A minibinder against a Porphyromonas polyketide cyclase

The surface that the binder covers on this polyketide cyclase from Porphyromonas is largely hydrophobic. It joins a helical stretch, the edge of a strand and proline-rich loops, with an acidic residue and a basic residue among the nonpolar ones. All structures and binding effects described here are inferred by computation, and none is measured.

Target sequence: MKTFSSPEFPIKLDIPAVHSFLTDLTKVEPLIAKFGGEKVQTLSASEGELKLKVKTLGEVGLKLIDVAPNCITYQGVSTPIPLRLRIELTEREGKNYGQLLVDADVPPFLVGMVRGRIEPNLTKLGEIFGNTDLSEYLK

Starting binder, 71 residues: SLREEISRNLKRGLRLYSFLLKNDPDFSVSKEDFEKLKKKAEEFLKRYPDSKNPELRRLLKEFIEVYKARQ

The predicted pose of the binder on its target:
């Protein structure tokens, strides 16, 4: 099991609000649709599960499997290798931060190729979270 | 065991490459990387002929077919 991560990114909302957003995938889905554009089609969305058709990956999904005060964990569904997405939330000096982590069961000889595909996307997703007014998605 | 771990890693690798080749038209595997993985899987199957490898044989066949279809 190998872990890949984004840089830490700032969060403009308090931790309970971000936590509420991340634990209801019907609220997360509109953000994904906005930034995914034509590359992503939502197949279904519920509070605990999101299924997508992604142009370069086919049908994939995320299922909420663990909810802690400062860490939300999703299980990848229909992914080519077993993986989990974790979002870690921290407060320091009155400011809030997030980090995206992927734990994946990657063969050792493919770690470099997988890192090269995953880490740039995690960095970009972190930038989206850091630059987006997430309060618009809590309604 | 080490044998089971090597088999699992080969299956995961073959499965991942085939998945990406099928679904991502911008993904490619160099001829060198293709031959390296193919050789590793073939050598494993020769070295352990008594092992239960129907899945590994199937995944290897699929990987070769998918790679060639992209050429």
């Amino acid at each position: 099991m190998k872990t890949f991560s984004s840089p830490e990114f700032p969060i403009k909302l308090d931790i309970p609000a971000v936590h509420s957003f991340l634990t209801d995938l019907t609220k997360v889905e509109p953000l994904i649709a906005k930034f995914g554009g034509e590359k992503v089609q939502t197949l279904s969305a519920s509070e605990g599960e999101l299924k997508l058709k992604v142009k370069t990956l086919g049908e994939v999904g995320l299922k909420l499997i663990d909810v802690a005060p400062n860490c939300i964990t999703y299980q990848g569904v229909s992914t080519p290798i077993p993986l989990r997405l974790r979002i870690e939330l921290t407060e320091r000096e009155g400011k809030n931060y997030g980090q995206l982590l992927v734990d994946a069961d990657v063969p050792p000889f493919l770690v470099g190729m997988v890192r090269g595909r995953i880490e740039p996307n995690l960095t970009k997703l972190g930038e989206i979270f850091g630059n987006t007014d997430l309060s618009e998605y809590l309604k | 065991s080490l044998r089971e771990e090597i088999s699992r890693n080969l299956k995961r690798g073959l499965r991942l490459y085939s998945f990406l080749l099928k679904n991502d038209p911008d993904f490619s595997v160099s001829k060198e990387d293709f031959e390296k993985l193919k050789k590793k899987a073939e050598e494993f199957l020769k070295r352990y002929p008594d092992s239960k490898n129907p899945e590994l044989r199937r995944l290897l066949k699929e990987f070769i077919e998918v790679y060639k279809a992209r050429q």

The binder lays its first helix across this surface. Its R8 and R12 form salt bridges with target D105, while its L16, Y17, F19 and L20 cover target L57, P80, I81, L110 and M113. In the following loop, binder D24 pairs with target R117, and from the second helix L37 reaches target F109. Each mutant carries one or more swaps in the binder and is compared with the baseline, the best design up to that point.

Taken alone, the swap of K to M at position 40 may well weaken binding, by prediction. K40, on the second helix, only grazes target F109. Methionine could suit an aromatic neighbour, but the mutant has no reliable pose from which to read a cause, and the baseline stands.

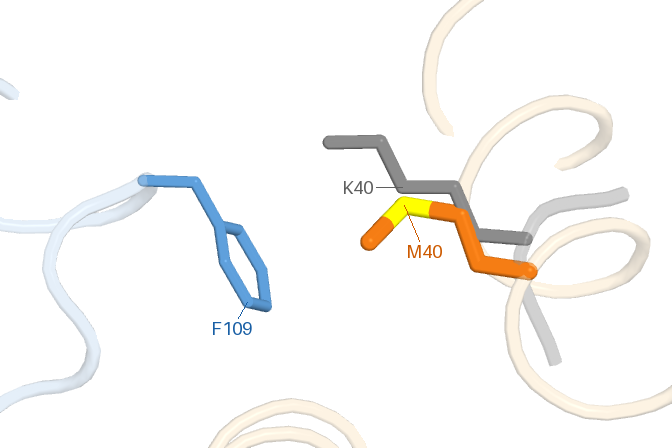
K to M at position 40 beside target F109, with the old side chain gray, the new one orange and the target's residues blue. In every panel, a dashed line is a polar contact in that particular model; the discussion ignores those that don't recur across predictions.

With R to F at position 15, the mutant is predicted to bind better than the baseline. The arginine, on the first helix, hardly reaches target P80, whereas phenylalanine packs against it. Aromatic rings sit well on proline, which may outweigh the contact lost between binder N23 and target L57. This mutant becomes the baseline.

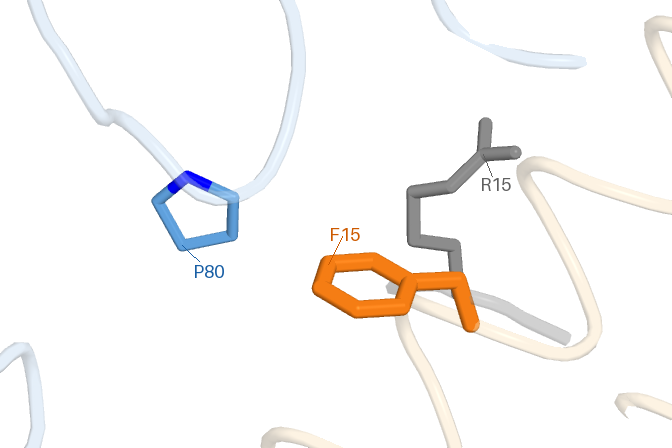
R to F at position 15, with target P80.

The mutant with R to H at position 12 performs far worse in the model. R12 lies against target P82 and P107 and forms a salt bridge with target D105. Histidine is shorter and mostly uncharged, so it plausibly cannot replace these interactions, though no dependable pose is available to check. The swap is dropped.

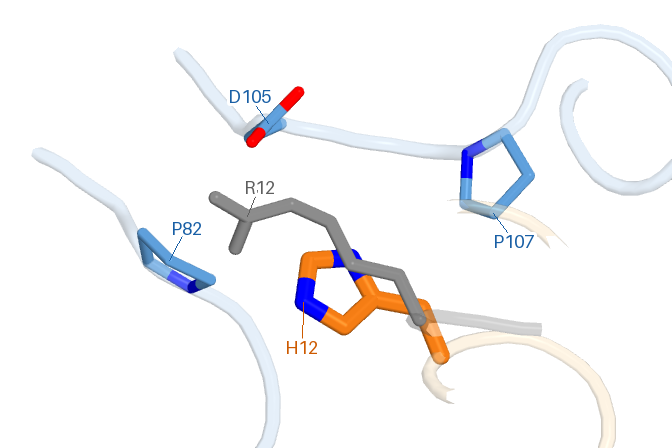
R to H at position 12, with target P82, D105 and P107.

Taken together, R to N at position 12, F back to R at position 15 and L to F at position 37 are predicted to tighten binding. N12 gives up the salt bridge but hydrogen-bonds to both the side chain and the backbone of target D105, and packs against target I81 and P107. The restored R15 keeps contact with target P80, and F37 puts an aromatic ring where leucine met target F109. Binder L16 loses target M113. Both the new hydrogen bonds and the aromatic pairing could help, but their shares cannot be separated. All three swaps pass into the baseline.

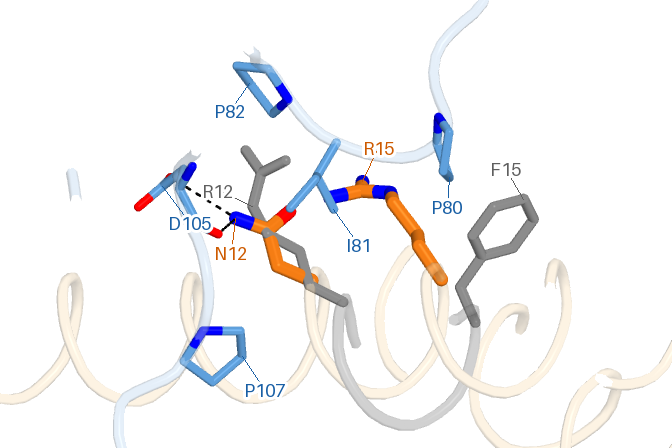
R to N at position 12 and F to R at position 15, with target P80, I81, P82, D105 and P107.

Swapping L to A at position 14 gives a mutant expected to bind better than the baseline. Neither residue makes lasting contact with the target, so the contacts do not explain the gain. Alanine favors helices and may act through the binder's own fold. The swap is carried forward.

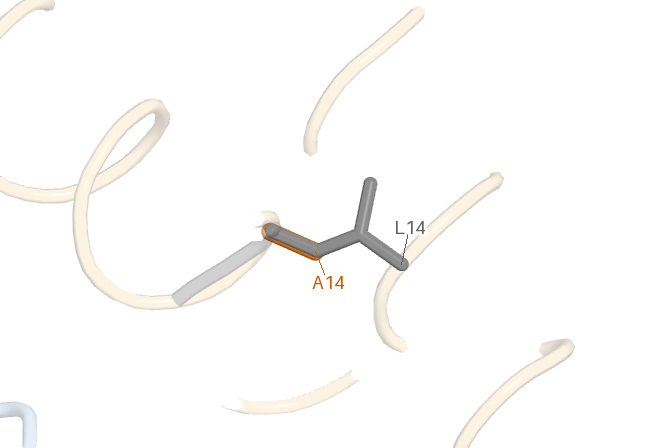
L to A at position 14, with no target residue near enough to draw.

The mutant with F to L at position 19 is computed to perform worse. Leucine, on the first helix, meets target L57 and P80 just as phenylalanine does, but binder R15 loses its contact with P80. The branched side chain may disturb the local fit, and the baseline keeps F19.

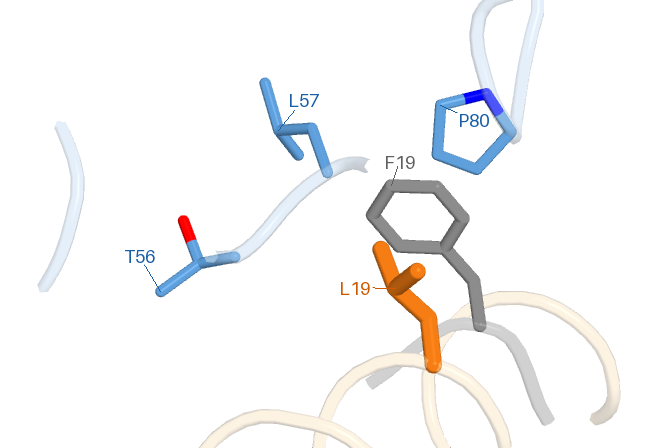
F to L at position 19, with target T56, L57 and P80.

On the present baseline, K to M at position 40 may well leave predicted binding as tight as before. K40 has no persistent target contact here, while methionine packs against target F109. The added contact brings no evident benefit, and the swap is not kept.

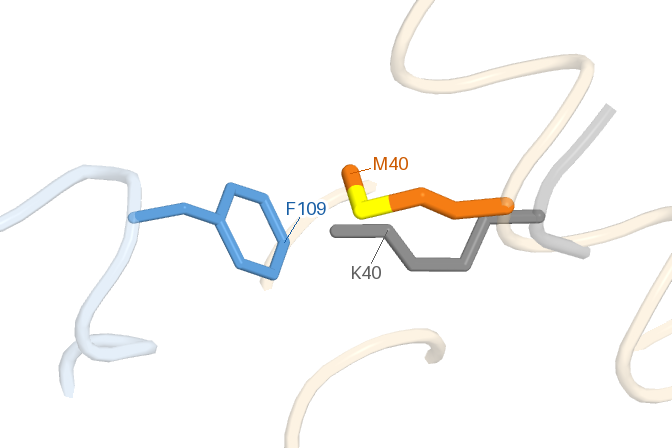
K to M at position 40, with target F109.

With G to N at position 13, the mutant is predicted to bind worse than the baseline. The glycine, on the first helix, brushes target P107, F109 and L110. Asparagine packs against L110, but binder F37 loses F109. A polar side chain in this close, nonpolar space probably hinders the packing around it, and G13 stays.

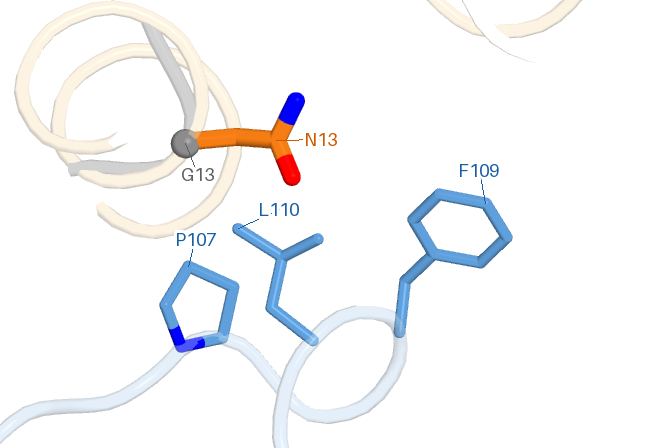
G to N at position 13, with target P107, F109 and L110.

The mutant with F to D at position 37 performs far worse by computation. Where phenylalanine rests against target F109, aspartate scarcely reaches it. A short, charged side chain is a poor partner for an aromatic ring, and a new contact between binder F27 and target R117 apparently cannot compensate. The baseline retains F37.

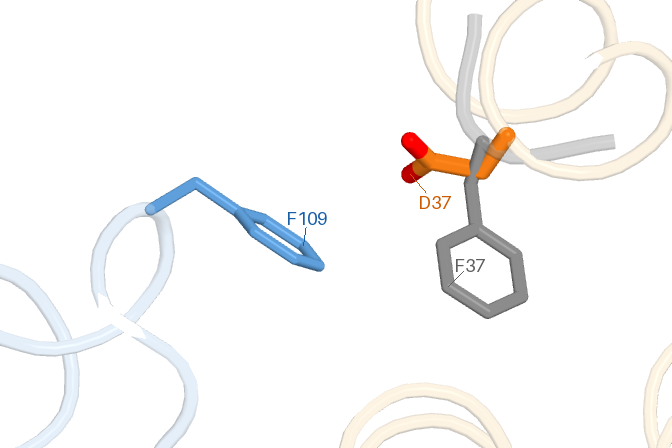
F to D at position 37, with target F109.

Taken alone, F to A at position 19 is expected to bind about as tightly as the baseline. Alanine keeps target P80 and loses target L57, whose backbone now forms a hydrogen bond with binder N23. Binder L16 also loses target L110. The new bond may offset the lost packing. Since alanine is tolerated and leucine does worse, side-chain size alone cannot explain this position. The baseline is unchanged.

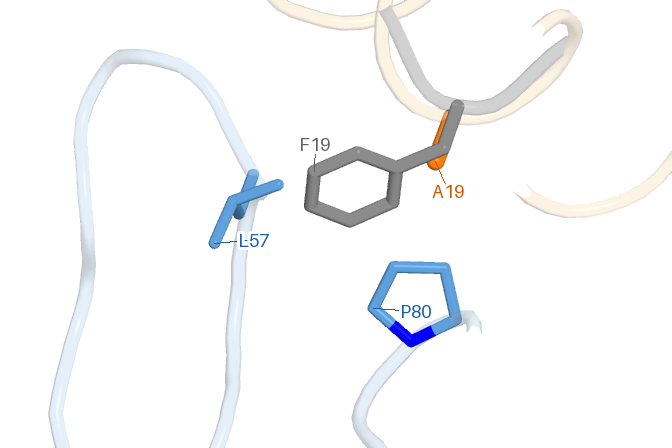
F to A at position 19, with target L57 and P80.

With L to I at position 2, the mutant is predicted to bind about equally well. Neither residue engages the target from this spot at the start of the first helix, which fits a neutral result. The swap is not adopted.

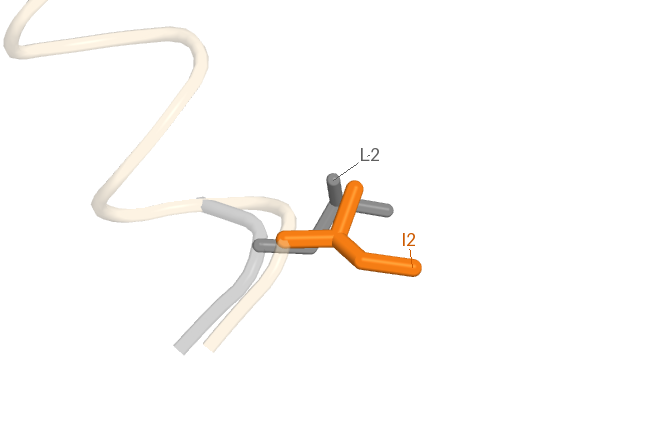
L to I at position 2, with no target residue near enough to draw.

The mutant combining G to R at position 13, Y to E at position 17 and F to E at position 19 performs far worse in the model. In the baseline, these positions face nonpolar target residues: G13 lies near P107, F109 and L110, Y17 on L110, and F19 on L57 and P80. Burying charges there is likely to be costly, but the pose is uncertain and no single swap can be blamed. None is kept.

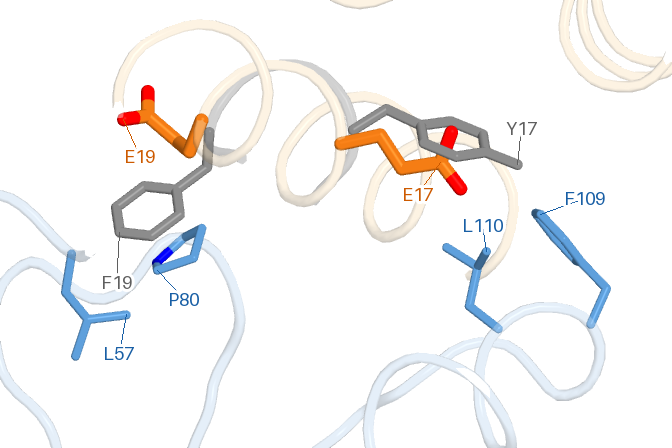
F to E at position 19 and Y to E at position 17, laid onto the earlier design's pose, with target L57, P80, F109 and L110.

Taken together, N to M at position 12, F to V at position 19 and K to Y at position 40 are predicted to loosen binding greatly. M12 packs against target P82, D105 and P107 but lacks asparagine's hydrogen bonds. V19 keeps target L57 and P80, and Y40, like the lysine, makes no lasting contact. Binder L16 shifts from target L110 to P80 and M113. Losing the bonds to D105 is a plausible cause, though it is not isolated here. The baseline stands.

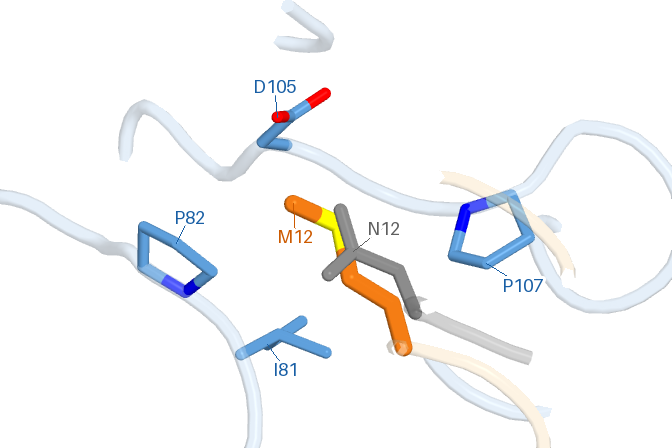
N to M at position 12, with target I81, P82, D105 and P107.

With N to Y at position 9, D to E at position 24 and F to Y at position 37, the mutant is expected to bind worse. Y9 adds target P108 to the existing contact with P107. E24 keeps the salt bridge to target R117 but loses target T56, and Y37 still meets target F109. The longer acid or the added hydroxyls may fit less well, but the contacts single out no cause. The swaps are dropped.

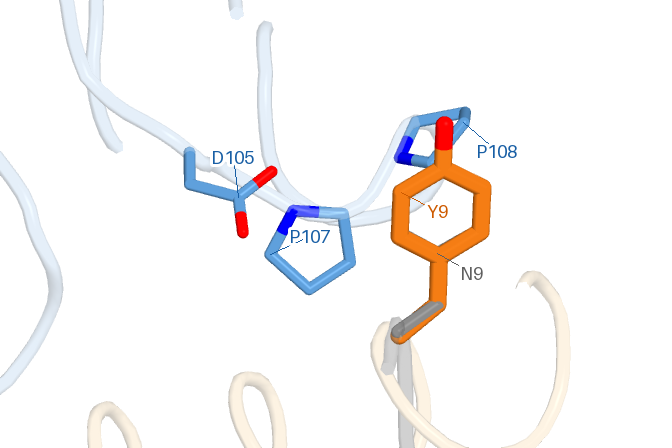
N to Y at position 9, with target D105, P107 and P108.

The mutant with L to N at position 16, N to L at position 23 and F to Y at position 27 is computed to perform far worse. In the baseline, L16 sits against target I81 and L110, N23 against target L57, and F27 against target M113. A polar amide at position 16 would suit its hydrophobic surroundings poorly, although with several swaps and no trustworthy pose this remains conjecture. None is carried forward.

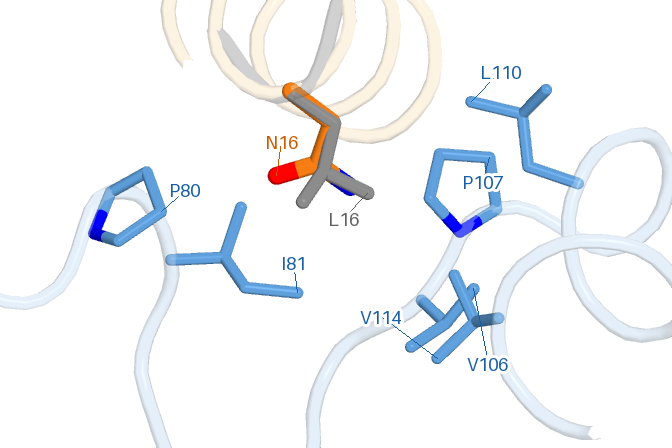
L to N at position 16, laid onto the earlier design's pose, with target P80, I81, V106, P107, L110 and V114.

Taken alone, N to D at position 12 is predicted to weaken binding greatly. Aspartate has nearly the shape of asparagine and still touches target P107, but it replaces a hydrogen-bond donor with a negative charge close to target D105. The hydrogen bonds disappear, as do the salt bridge from binder R8 to D105 and the contact of binder R15 with target P80. Repulsion is the likely reason, and N12 stays.

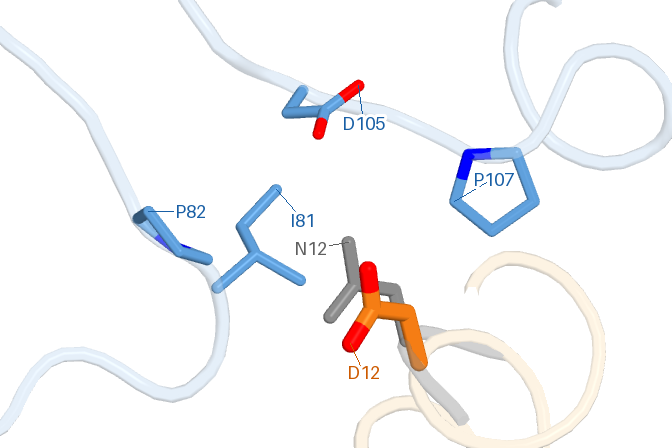
N to D at position 12, with target I81, P82, D105 and P107.

With K to F at position 22, K to M at position 40 and E to D at position 43, the mutant is predicted to bind about as well as the baseline. None of these positions holds a target contact before or after, M40 included, which is consistent with so little change. The baseline stays as it is.

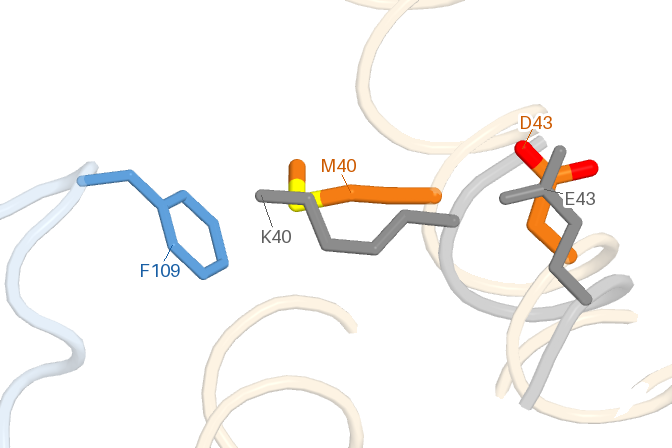
K to M at position 40 and E to D at position 43, with target F109.

The mutant with N to H at position 12, G to F at position 13 and K to F at position 40 performs far worse in the model. It removes the asparagine that bonds to target D105, puts a large ring where glycine lies close to target P107, F109 and L110, and alters a position with no lasting contact. The first two swaps echo earlier losses at those positions, but the pose is too uncertain to assign a cause. The swaps are discarded.

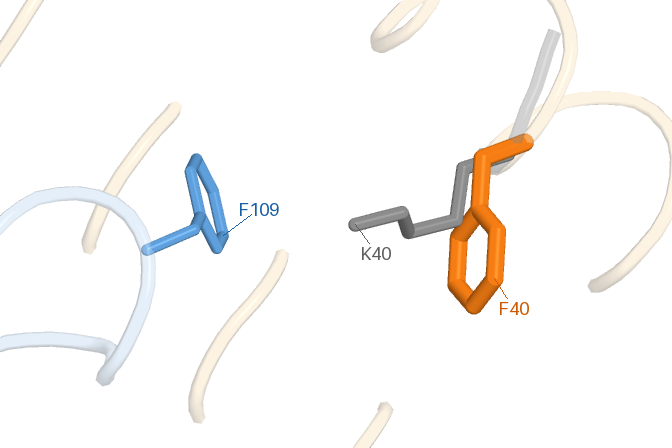
K to F at position 40, laid onto the earlier design's pose, with target F109.

The best design overall differs from the start by R to N at position 12, L to A at position 14 and L to F at position 37. It is predicted to bind far better than the start, and its interface is modelled with confidence.

Final binder: SLREEISRNLKNGARLYSFLLKNDPDFSVSKEDFEKFKKKAEEFLKRYPDSKNPELRRLLKEFIEVYKARQ

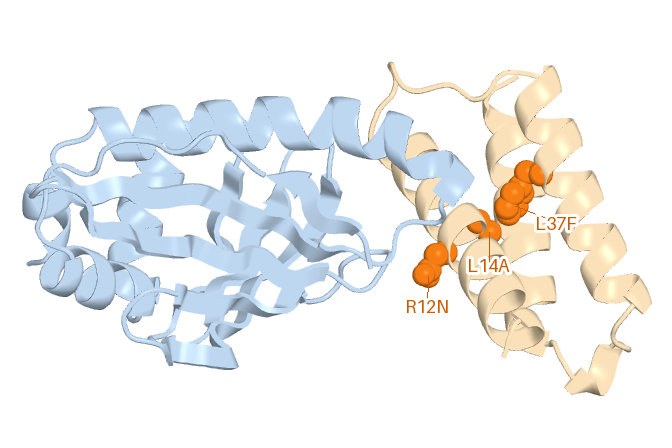
The whole final complex, with the target pale blue, the binder pale orange and the side chains that differ from the start as orange spheres.

The predictions favor a binder that meets target D105 with hydrogen-bond donors or positive charge, supplied here by N12 and R8. They strongly disfavor aspartate or histidine at position 12. Binder D24 provides an acid for target R117, although it is never varied alone. Between these polar contacts, the favored design covers the target with hydrophobic side chains: binder L16 on I81 and L110, Y17 on L110, and L20 and F27 on M113. Mutants that bring polar or charged residues into this region fare badly, though mostly with several swaps at once.

Target F109 appears to want a large nonpolar partner at binder position 37, such as phenylalanine, and not an acid. Position 13 is best left as glycine among the residues tried. Near target P80, position 15 accommodates arginine or phenylalanine, and position 19 takes phenylalanine or alanine better than leucine. Away from the interface, alanine is favored over leucine at position 14, while added hydrophobic contact from position 40 brings no predicted gain.